# Substitutions in an antibody Fv against an SCP2 domain-containing protein

The binder covered a mostly helical surface of an SCP2 domain-containing protein from a Deltaproteobacteria bacterium, where exposed methionines and a phenylalanine lay beside polar side chains and loops. All structures and effects on binding were a prediction model's plausible guesses, not measurements.

Target: MAVESVKDVFESLIPGRLERKPELAGQINAKYKFDVAGDDGGTWVVDLTTEGGSVTAGDGEADCNINIEAEDLMAIISGELNGQMAFMTGKLKVTGDMMLAMKLGSILGG

Starting Fv: VH: QVQLQESGPGLVKPSQTLSLSCTVSGGSVSTERSRLSWIRQYPGKGLEWIGYILNSEFIAYNPSLKSRITISQHTSENQFSLKLNSVTVADTAVYYCARLAYDEEKDEFSEIWGQGTMVTVSS VL: QSVLTQPPSASGSPGQSVTISCTGTSSDIEYGLPASWYQHHPGKAPKLIISEGSTRQSGVPDRFSGSKSGNTASLTVSGLQAEDEAEYYCSSSAGLDTWVFGGGTKLTVL

The predicted pose of the binder on its target:
């Protein structure tokens, strides 16, 4: 399935990843909140504290908070922007439990 | 201009800890928006990353070496270091340090490597 | 994480163009793979020549170019010259905790 929007990332890409790797939730056992800015943006919680994990639109409690512009998120997903470089330049902002940020590649497929 | 220089022993006995330092000159080791890295190359083989520090915040290690590596930043000495425990002959390689930095004004990344230091693990 | 596969060798005559490929695994590049390219002459430190996003580094001749298509990044050296004989490595840092090198390609100038 093609991932063409921020909504697709949270409704298709991440849930699909969790289905293909159900053990990922147990290995991480934490919550991520993604605040995506811009016209296509929104807030999603990726909850890996339940079996198989879940992705829910809207605000919520999280152990690790990710802030990013919609354009930059889609550039990471498309391979036009390297996630590590995005972090270094401040485009990908991380607050909360920084050790959980190291596991973002497992969640986003990168 | 920024320069990097590796320093440490050229010969280490098996089972010992390899300790290397990378000295940064012409710039600061604690500069934000940087990746401070250790990389190695076996004679006649390709490059293998060892680990790195991102923005003086995150440290990542190559999973194949993770249990034996410690990378540290030493801001007062303008250095960063590598310790690799329990070495074997398989750890014989040229070891490089490198600094990737983002220049906000030019919107560019640039990377400077040290010259490399040969480390031989032998009885 | 990902394995980056390069041909072990490539060759061309002076003045010709040579393209070196770098292919990731399907699980790590499903949505694109930004790649950097390094040139390594024996006895010297590796040199970053193309950064992720196909940006040529300062001082690198414009006959070096990077591109990507799907899960494959390519380095093209046009107007091949004797000093281009070197090993070339692709690399990718798709996640915060991931940085990999390809196996390297020995470019021979005939």
């Amino acid at each position: 399935m093609a991932v063409e929007s921020v909504k697709d990332v949270f409704e298709s890409l991440i849930p699909g990843r969790l289905e293909r790797k159900p053990e990922l939730a147990g290995q991480i056992n934490a919550k991520y909140k993604f605040d995506v800015a811009g016209d296509d943006g929104g807030t999603w919680v990726v909850d890996l504290t339940t079996e198989g994990g879940s992705v829910t639109a809207g605000d919520g409690e999280a152990d690790c908070n990710i802030n990013i512009e919609a354009e930059d998120l889609m550039a990471i997903i498309s391979g036009e922007l390297n996630g590590q470089m995005a972090f270094m330049t401040g485009k990908l902002k991380v607050t909360g439990d920084m050790m959980l940020a190291m596991k973002l590649g497992s969640i986003l497929g990168g | 201009q920024v320069q990097l220089q590796e320093s440490g022993p050229g010969l280490v006995k098996p089972s010992q800890t390899l300790s290397l330092s990378c000295t940064v000159s012409g710039g600061s080791v604690s500069t934000e928006r940087s990746r401070l890295s250790w990389i190695r190359q076996y004679p006649g083989k390709g490059l293998e990353w060892i680990g790195y520090i991102l923005n003086s915040e995150f440290i990542a290690y190559n999973p194949s070496l993770k249990s034996r590596i410690t990378i540290s930043q030493h801001t007062s000495e303008n250095q960063f270091s590598l310790k690799l425990n329990s070495v074997t002959v398989a750890d014989t390689a040229v070891y490089y340090c490198a600094r990737l930095a983002y220049d906000e004004e030019k919107d560019e990344f640039s990377e400077i490597w040290g010259q490399g230091t040969m480390v031989t693990v032998s009885s | 994480q990902s394995v980056l596969t390069q041909p072990p060798s490539a060759s061309g005559s002076p003045g010709q163009s040579v393209t070196i490929s770098c292919t990731g695994t399907s699980s790590d590049i499903e949505y694109g793979l930004p790649a950097s390219w390094y040139q390594h002459h024996p006895g010297k430190a590796p040199k970053l020549i193309i950064s992720e996003g196909s940006t040529r580094q300062s001082g690198v001749p414009d006959r070096f170019s990077g591109s990507k298509s799907g899960n494959t990044a390519s380095l093209t050296v046009s107007g091949l010259q004797a000093e281009d004989e070197a090993e070339y490595y692709c690399s990718s840092s798709a996640g915060l905790d991931t940085w990999v090198f390809g196996g390297g390609t020995k470019l021979t100038v005939l």

Binder residues are marked VH or VL and numbered sequentially along each chain; unmarked residues are the target's. Each candidate derived from the template, the best design so far.

## VH tyrosine 52 to asparagine; VL aspartate 28 and glycine 32 to tyrosine

These substitutions were a predicted setback. VH Asn52 lost the tyrosine's hydrogen bond and packing with Gln84, and neither VL tyrosine made substantial contact in return.

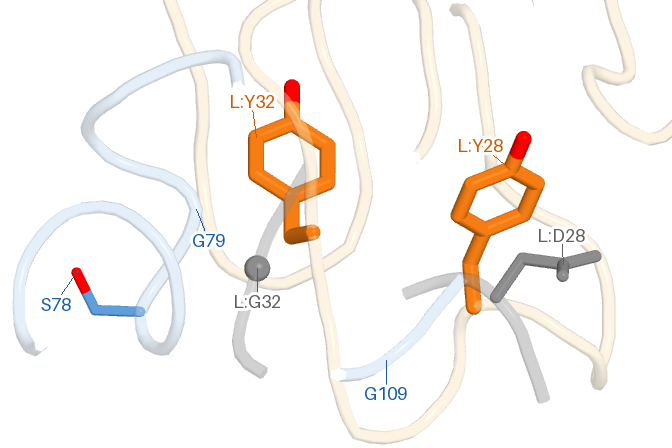
VL Tyr28 and Tyr32 near Ser78, Gly79 and Gly109, with old side chains gray, new ones orange and target residues blue. Here and below, any dashes link polar atoms that lie close in one sampled model; the text follows the consensus of the predictions, so the two can differ.

## VL glutamate 52 to histidine, glycines 53 and 95 to tyrosine, serine 93 to threonine

Predicted affinity seemed to stay about where it was, and the template was retained. VL Tyr95 reached Ile76, Leu104, Gly105 and Leu108, and VL His52 bonded to the Glu80 backbone. Possibly offsetting this, VL Thr93 lost a hydrogen bond to Asn82, and VH packing on Phe87 and Met88 thinned.

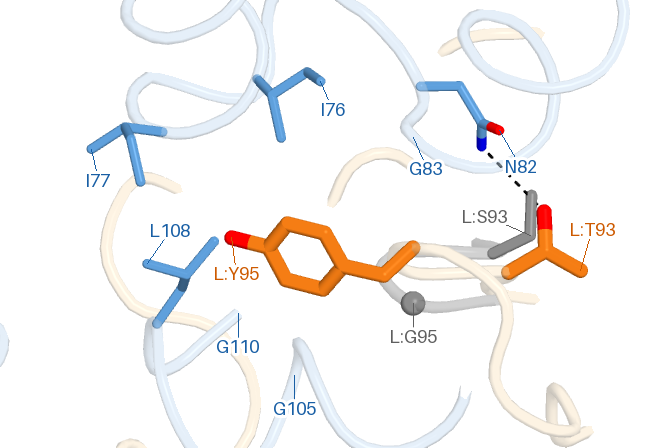
VL Tyr95 and Thr93 with Ile76, Asn82, Gly105 and Leu108.

## VH arginine 33 to phenylalanine, phenylalanine 109 to aspartate; VL glycine 95 to alanine

In brief, the prediction was far worse. No reliable binding arrangement emerged. Plausibly, VH Phe33 could not replace arginine's hydrogen bonds to the Met88 and Thr89 backbone, while VH Asp109 brought charge against nonpolar Met85 and Met88.

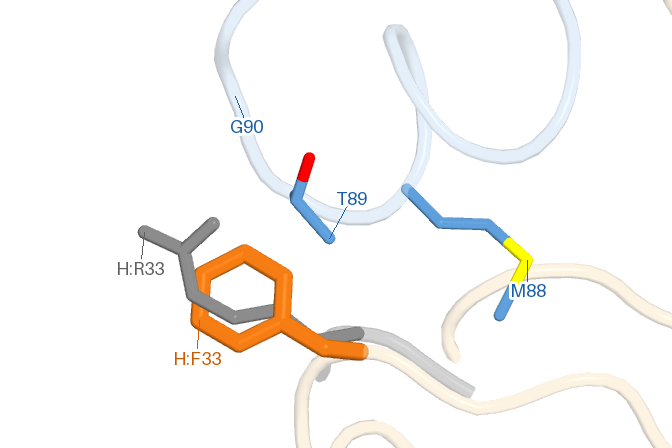
VH Phe33 with Met88, Thr89 and Gly90.

## VH serine 34 to tyrosine, phenylalanine 58 to leucine

Judged against the template, this candidate's modelled hold was looser. VH Leu58 kept Phe87 and Met98 and added Met102, while VH Tyr34, like serine, only grazed Met88. VL contacts with Leu13 and Asn82 lapsed, but the cause remained unclear.

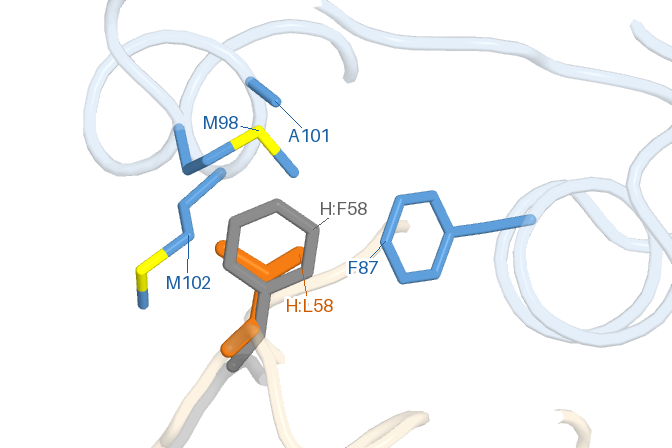
VH Leu58 with Phe87, Met98 and Met102.

## VH phenylalanine 58 to leucine; VL glutamate 30 to glycine

This pair was a predicted improvement and became the template. VH Leu58 again added Met102, whereas VL Gly30 gave up a salt bridge to Arg20, and VL Tyr31 lost its packing. Since the preceding candidate shared the leucine, the difference presumably lay in the accompanying substitutions, though the contacts did not explain it.

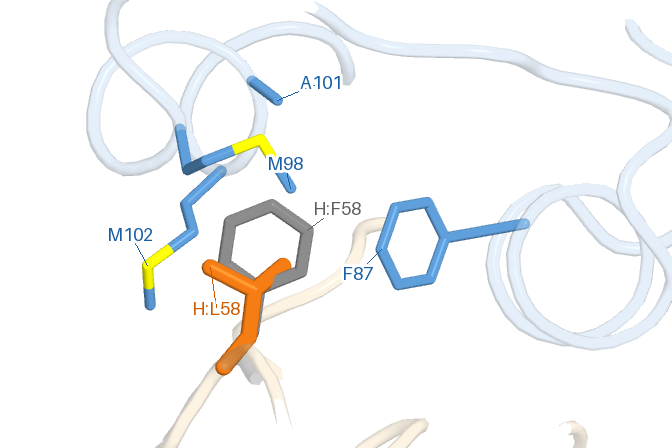
VH Leu58 beside Phe87, Met98, Ala101 and Met102.

## VH arginine 33 to phenylalanine, serine 34 to alanine, leucine 54 to threonine; VL glutamate 52 to serine

These changes appeared to leave computed affinity far lower. The Fv could not be placed with confidence. VH Arg33 had bonded to the Thr89 backbone, and VH Leu54 had covered Gln84, Phe87 and Met88, a role perhaps beyond the smaller, polar threonine.

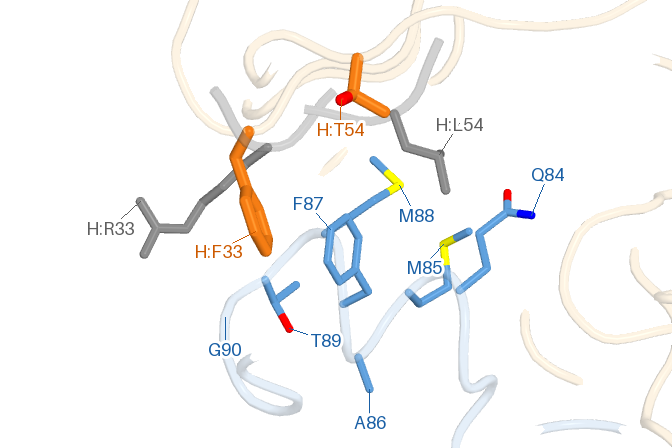
VH Phe33 and Thr54, laid onto the template's pose, with Gln84, Phe87, Met88 and Thr89.

## VH serine 34 to tyrosine, tyrosine 102 to tryptophan

The computed verdict, in short, was much worse. VH Trp102 lost the tyrosine's contact with Thr89, and VH Tyr34 again merely brushed Met88. Either larger ring may have been difficult to accommodate.

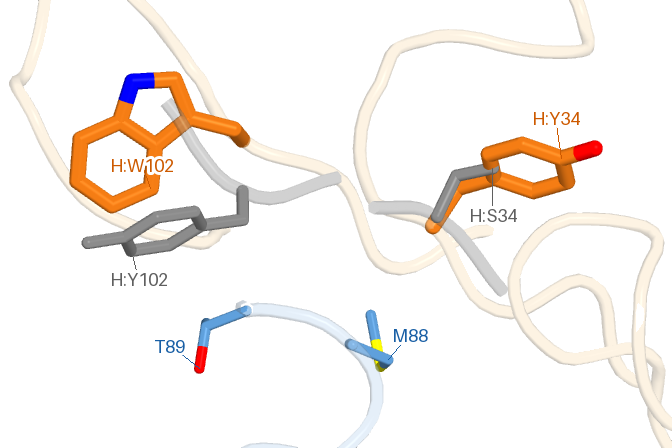
VH Trp102 and Tyr34 with Met88 and Thr89.

## VH serine 34 to threonine, glutamate 57 to glutamine; VL glutamine 57 to leucine, glycine 95 to phenylalanine

Relative to the template, the predicted hold was firmer, and all four substitutions were carried forward. Where glycine had only skimmed Gln84, VL Phe95 lay against Gly83, Leu92, Leu104, Gly105 and Leu108. Burying this hydrophobic patch was a plausible cause, as the other new residues made little or no contact, but its contribution was not isolated.

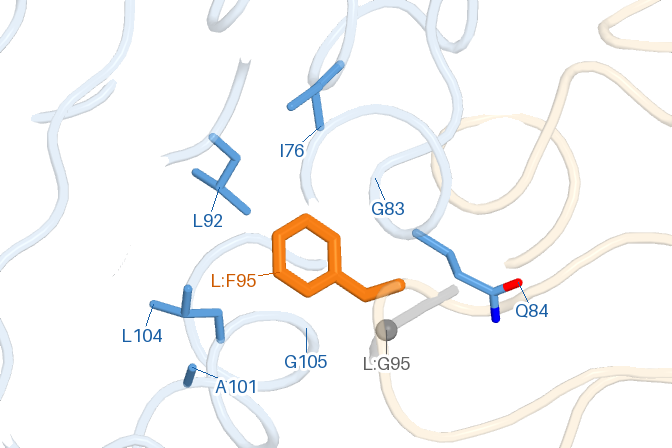
VL Phe95 with Gly83, Leu92, Leu104 and Gly105.

## VH arginines 33 and 35 to glutamate, leucine 58 to lysine, leucine 100 to threonine

This set was likely a major setback for modelled binding. No dependable complex was obtained. The charge reversals removed hydrogen-bond donors to Thr89 and Gln84, and polar replacements for the leucines probably suited the methionine-rich surface poorly.

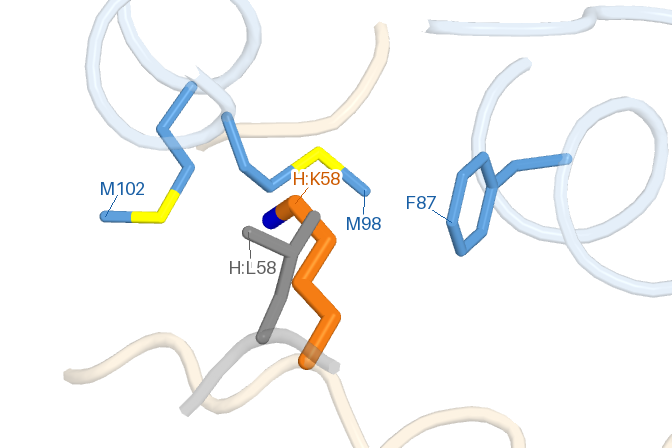
VH Lys58 with Phe87, Met98 and Met102.

## VH arginine 33 to threonine; VL serine 93 to leucine

The pair seemed to leave expected affinity lower. The short VH Thr33 lost the bond to the Thr89 backbone, and VL Leu93 kept contact with Gln84 but no longer bonded to Asn82. Either polar loss could have mattered.

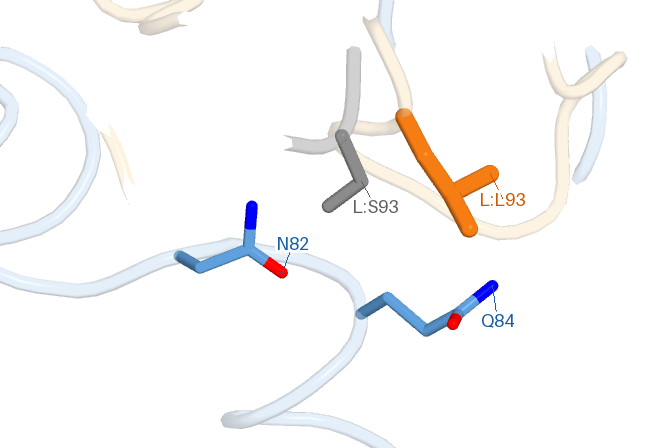
VL Leu93 with Asn82 and Gln84.

## VH arginine 33 to tyrosine, asparagine 55 to tryptophan, leucine 100 to serine; VL leucine 96 to methionine

In a word, the prediction was worse. The new aromatics touched the target but forfeited hydrogen bonds to the backbone of Phe87, Met88 and Thr89, and VH Ser100 lost leucine's packing on Met85 and Met88. VL Met96 exchanged Gln84 for Met102. New packing elsewhere apparently did not compensate.

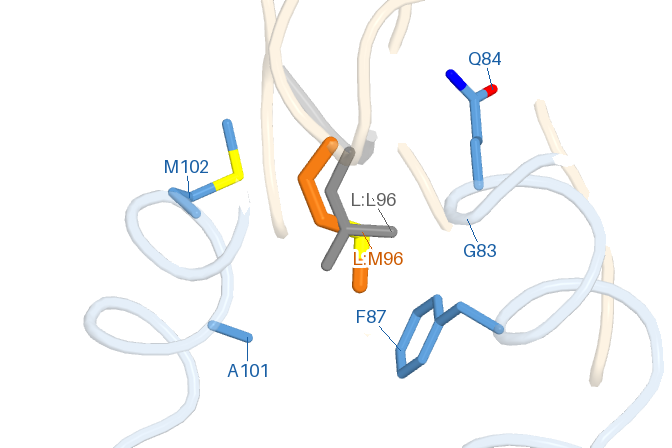
VL Met96 with Gln84, Phe87, Ala101 and Met102.

## VH arginine 33 to tyrosine, leucine 54 to arginine

Compared with the template, the computed hold was far looser. The Fv's placement became uncertain. Besides removing VH Arg33, the pair put a long, charged side chain where leucine had met Gln84 and Phe87, probably a poor fit.

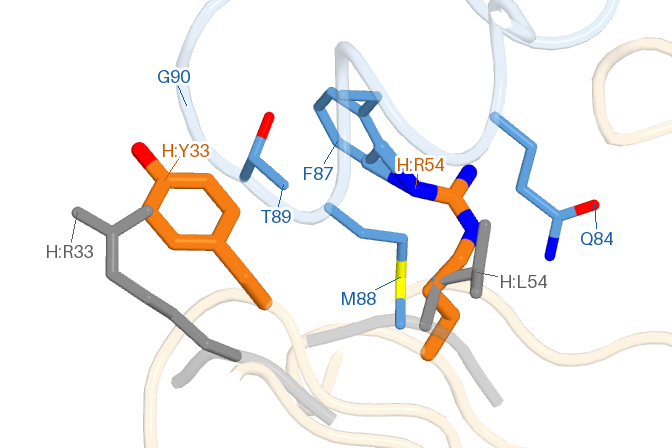
VH Tyr33 and Arg54 with Gln84, Phe87 and Thr89.

## VL glycine 30 to leucine, proline 34 to aspartate

This candidate was predicted to be a wash and was not adopted. VL Leu30 gained contact with Gly109, while VL Asp34 lost most of proline's contact with Asn82. Elsewhere, new hydrogen bonds may have balanced lost packing.

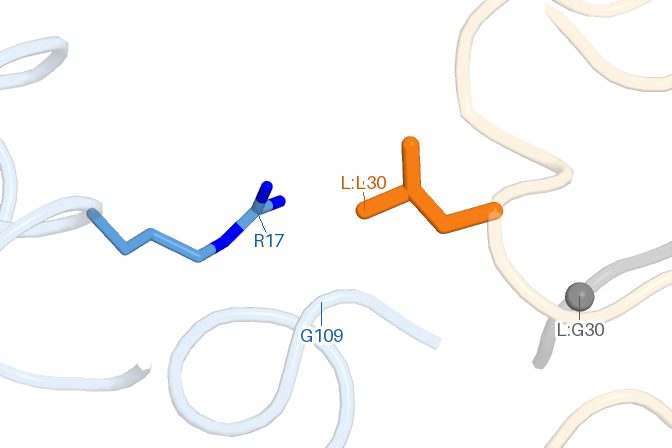
VL Leu30 with Arg17 and Gly109.

## VH glutamate 32 to glycine, tyrosine 52 to asparagine; VL threonine 55 to lysine

These substitutions appeared to leave predicted affinity higher and were kept. VH Asn52 preserved the hydrogen bond to Gln84 without the ring's packing; VH Gly32 and VL Lys55 made no lasting contact. VH Arg35 lost its bond to Gln84, but VL Phe95 gained a backbone bond there and reached Ile76. VH Asn52 had lacked its hydrogen bond in the first candidate, suggesting that its value depended on context.

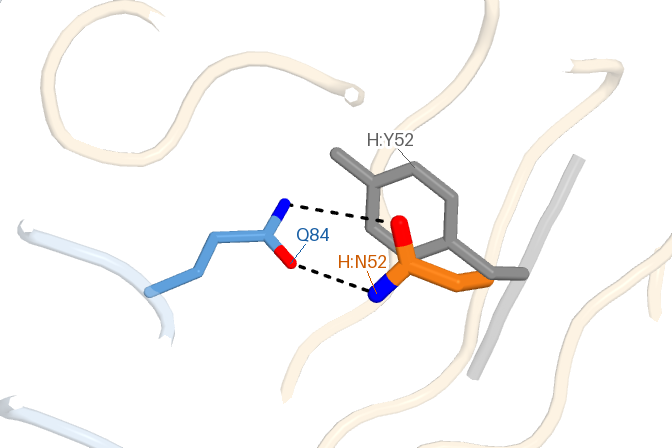
VH Asn52 with Gln84.

## The resulting design and the target's preferences

The last candidate was the best overall, with predicted binding far better than at the start and a confidently modelled interface.

Final Fv: VH: QVQLQESGPGLVKPSQTLSLSCTVSGGSVSTGRTRLSWIRQYPGKGLEWIGNILNSQLIAYNPSLKSRITISQHTSENQFSLKLNSVTVADTAVYYCARLAYDEEKDEFSEIWGQGTMVTVSS VL: QSVLTQPPSASGSPGQSVTISCTGTSSDIGYGLPASWYQHHPGKAPKLIISEGSKRLSGVPDRFSGSKSGNTASLTVSGLQAEDEAEYYCSSSAFLDTWVFGGGTKLTVL

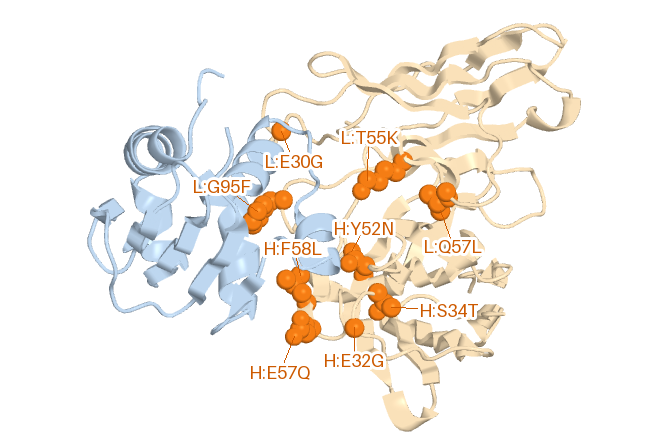
The final complex, with the target pale blue, the binder pale orange and substituted side chains as orange spheres.

The predictions favored hydrophobic packing around a hydrogen-bonded center. Nonpolar coverage came from an aromatic ring at VL 95 against Ile76, Leu92, Leu104 and Leu108, leucines at VH 54, VH 58 and VL 96 around Phe87 and Met102, and VH Leu100, Tyr102 and Phe109 across Met85, Met88 and Thr89. The preferred polar partners were the donors VH Arg33 and Asn55 for the backbone from Phe87 to Thr89, the small VL Ser93 for Asn82, and VH Asn52 and the VL 95–97 backbone for Gln84.

Although no substitution was tested alone, every candidate that replaced VH Arg33 fared worse. The predictions also disfavored combinations that added bulky rings at VH 34 or 102, or put charged or small polar residues at the hydrophobic positions VH 54, 58, 100 and 109.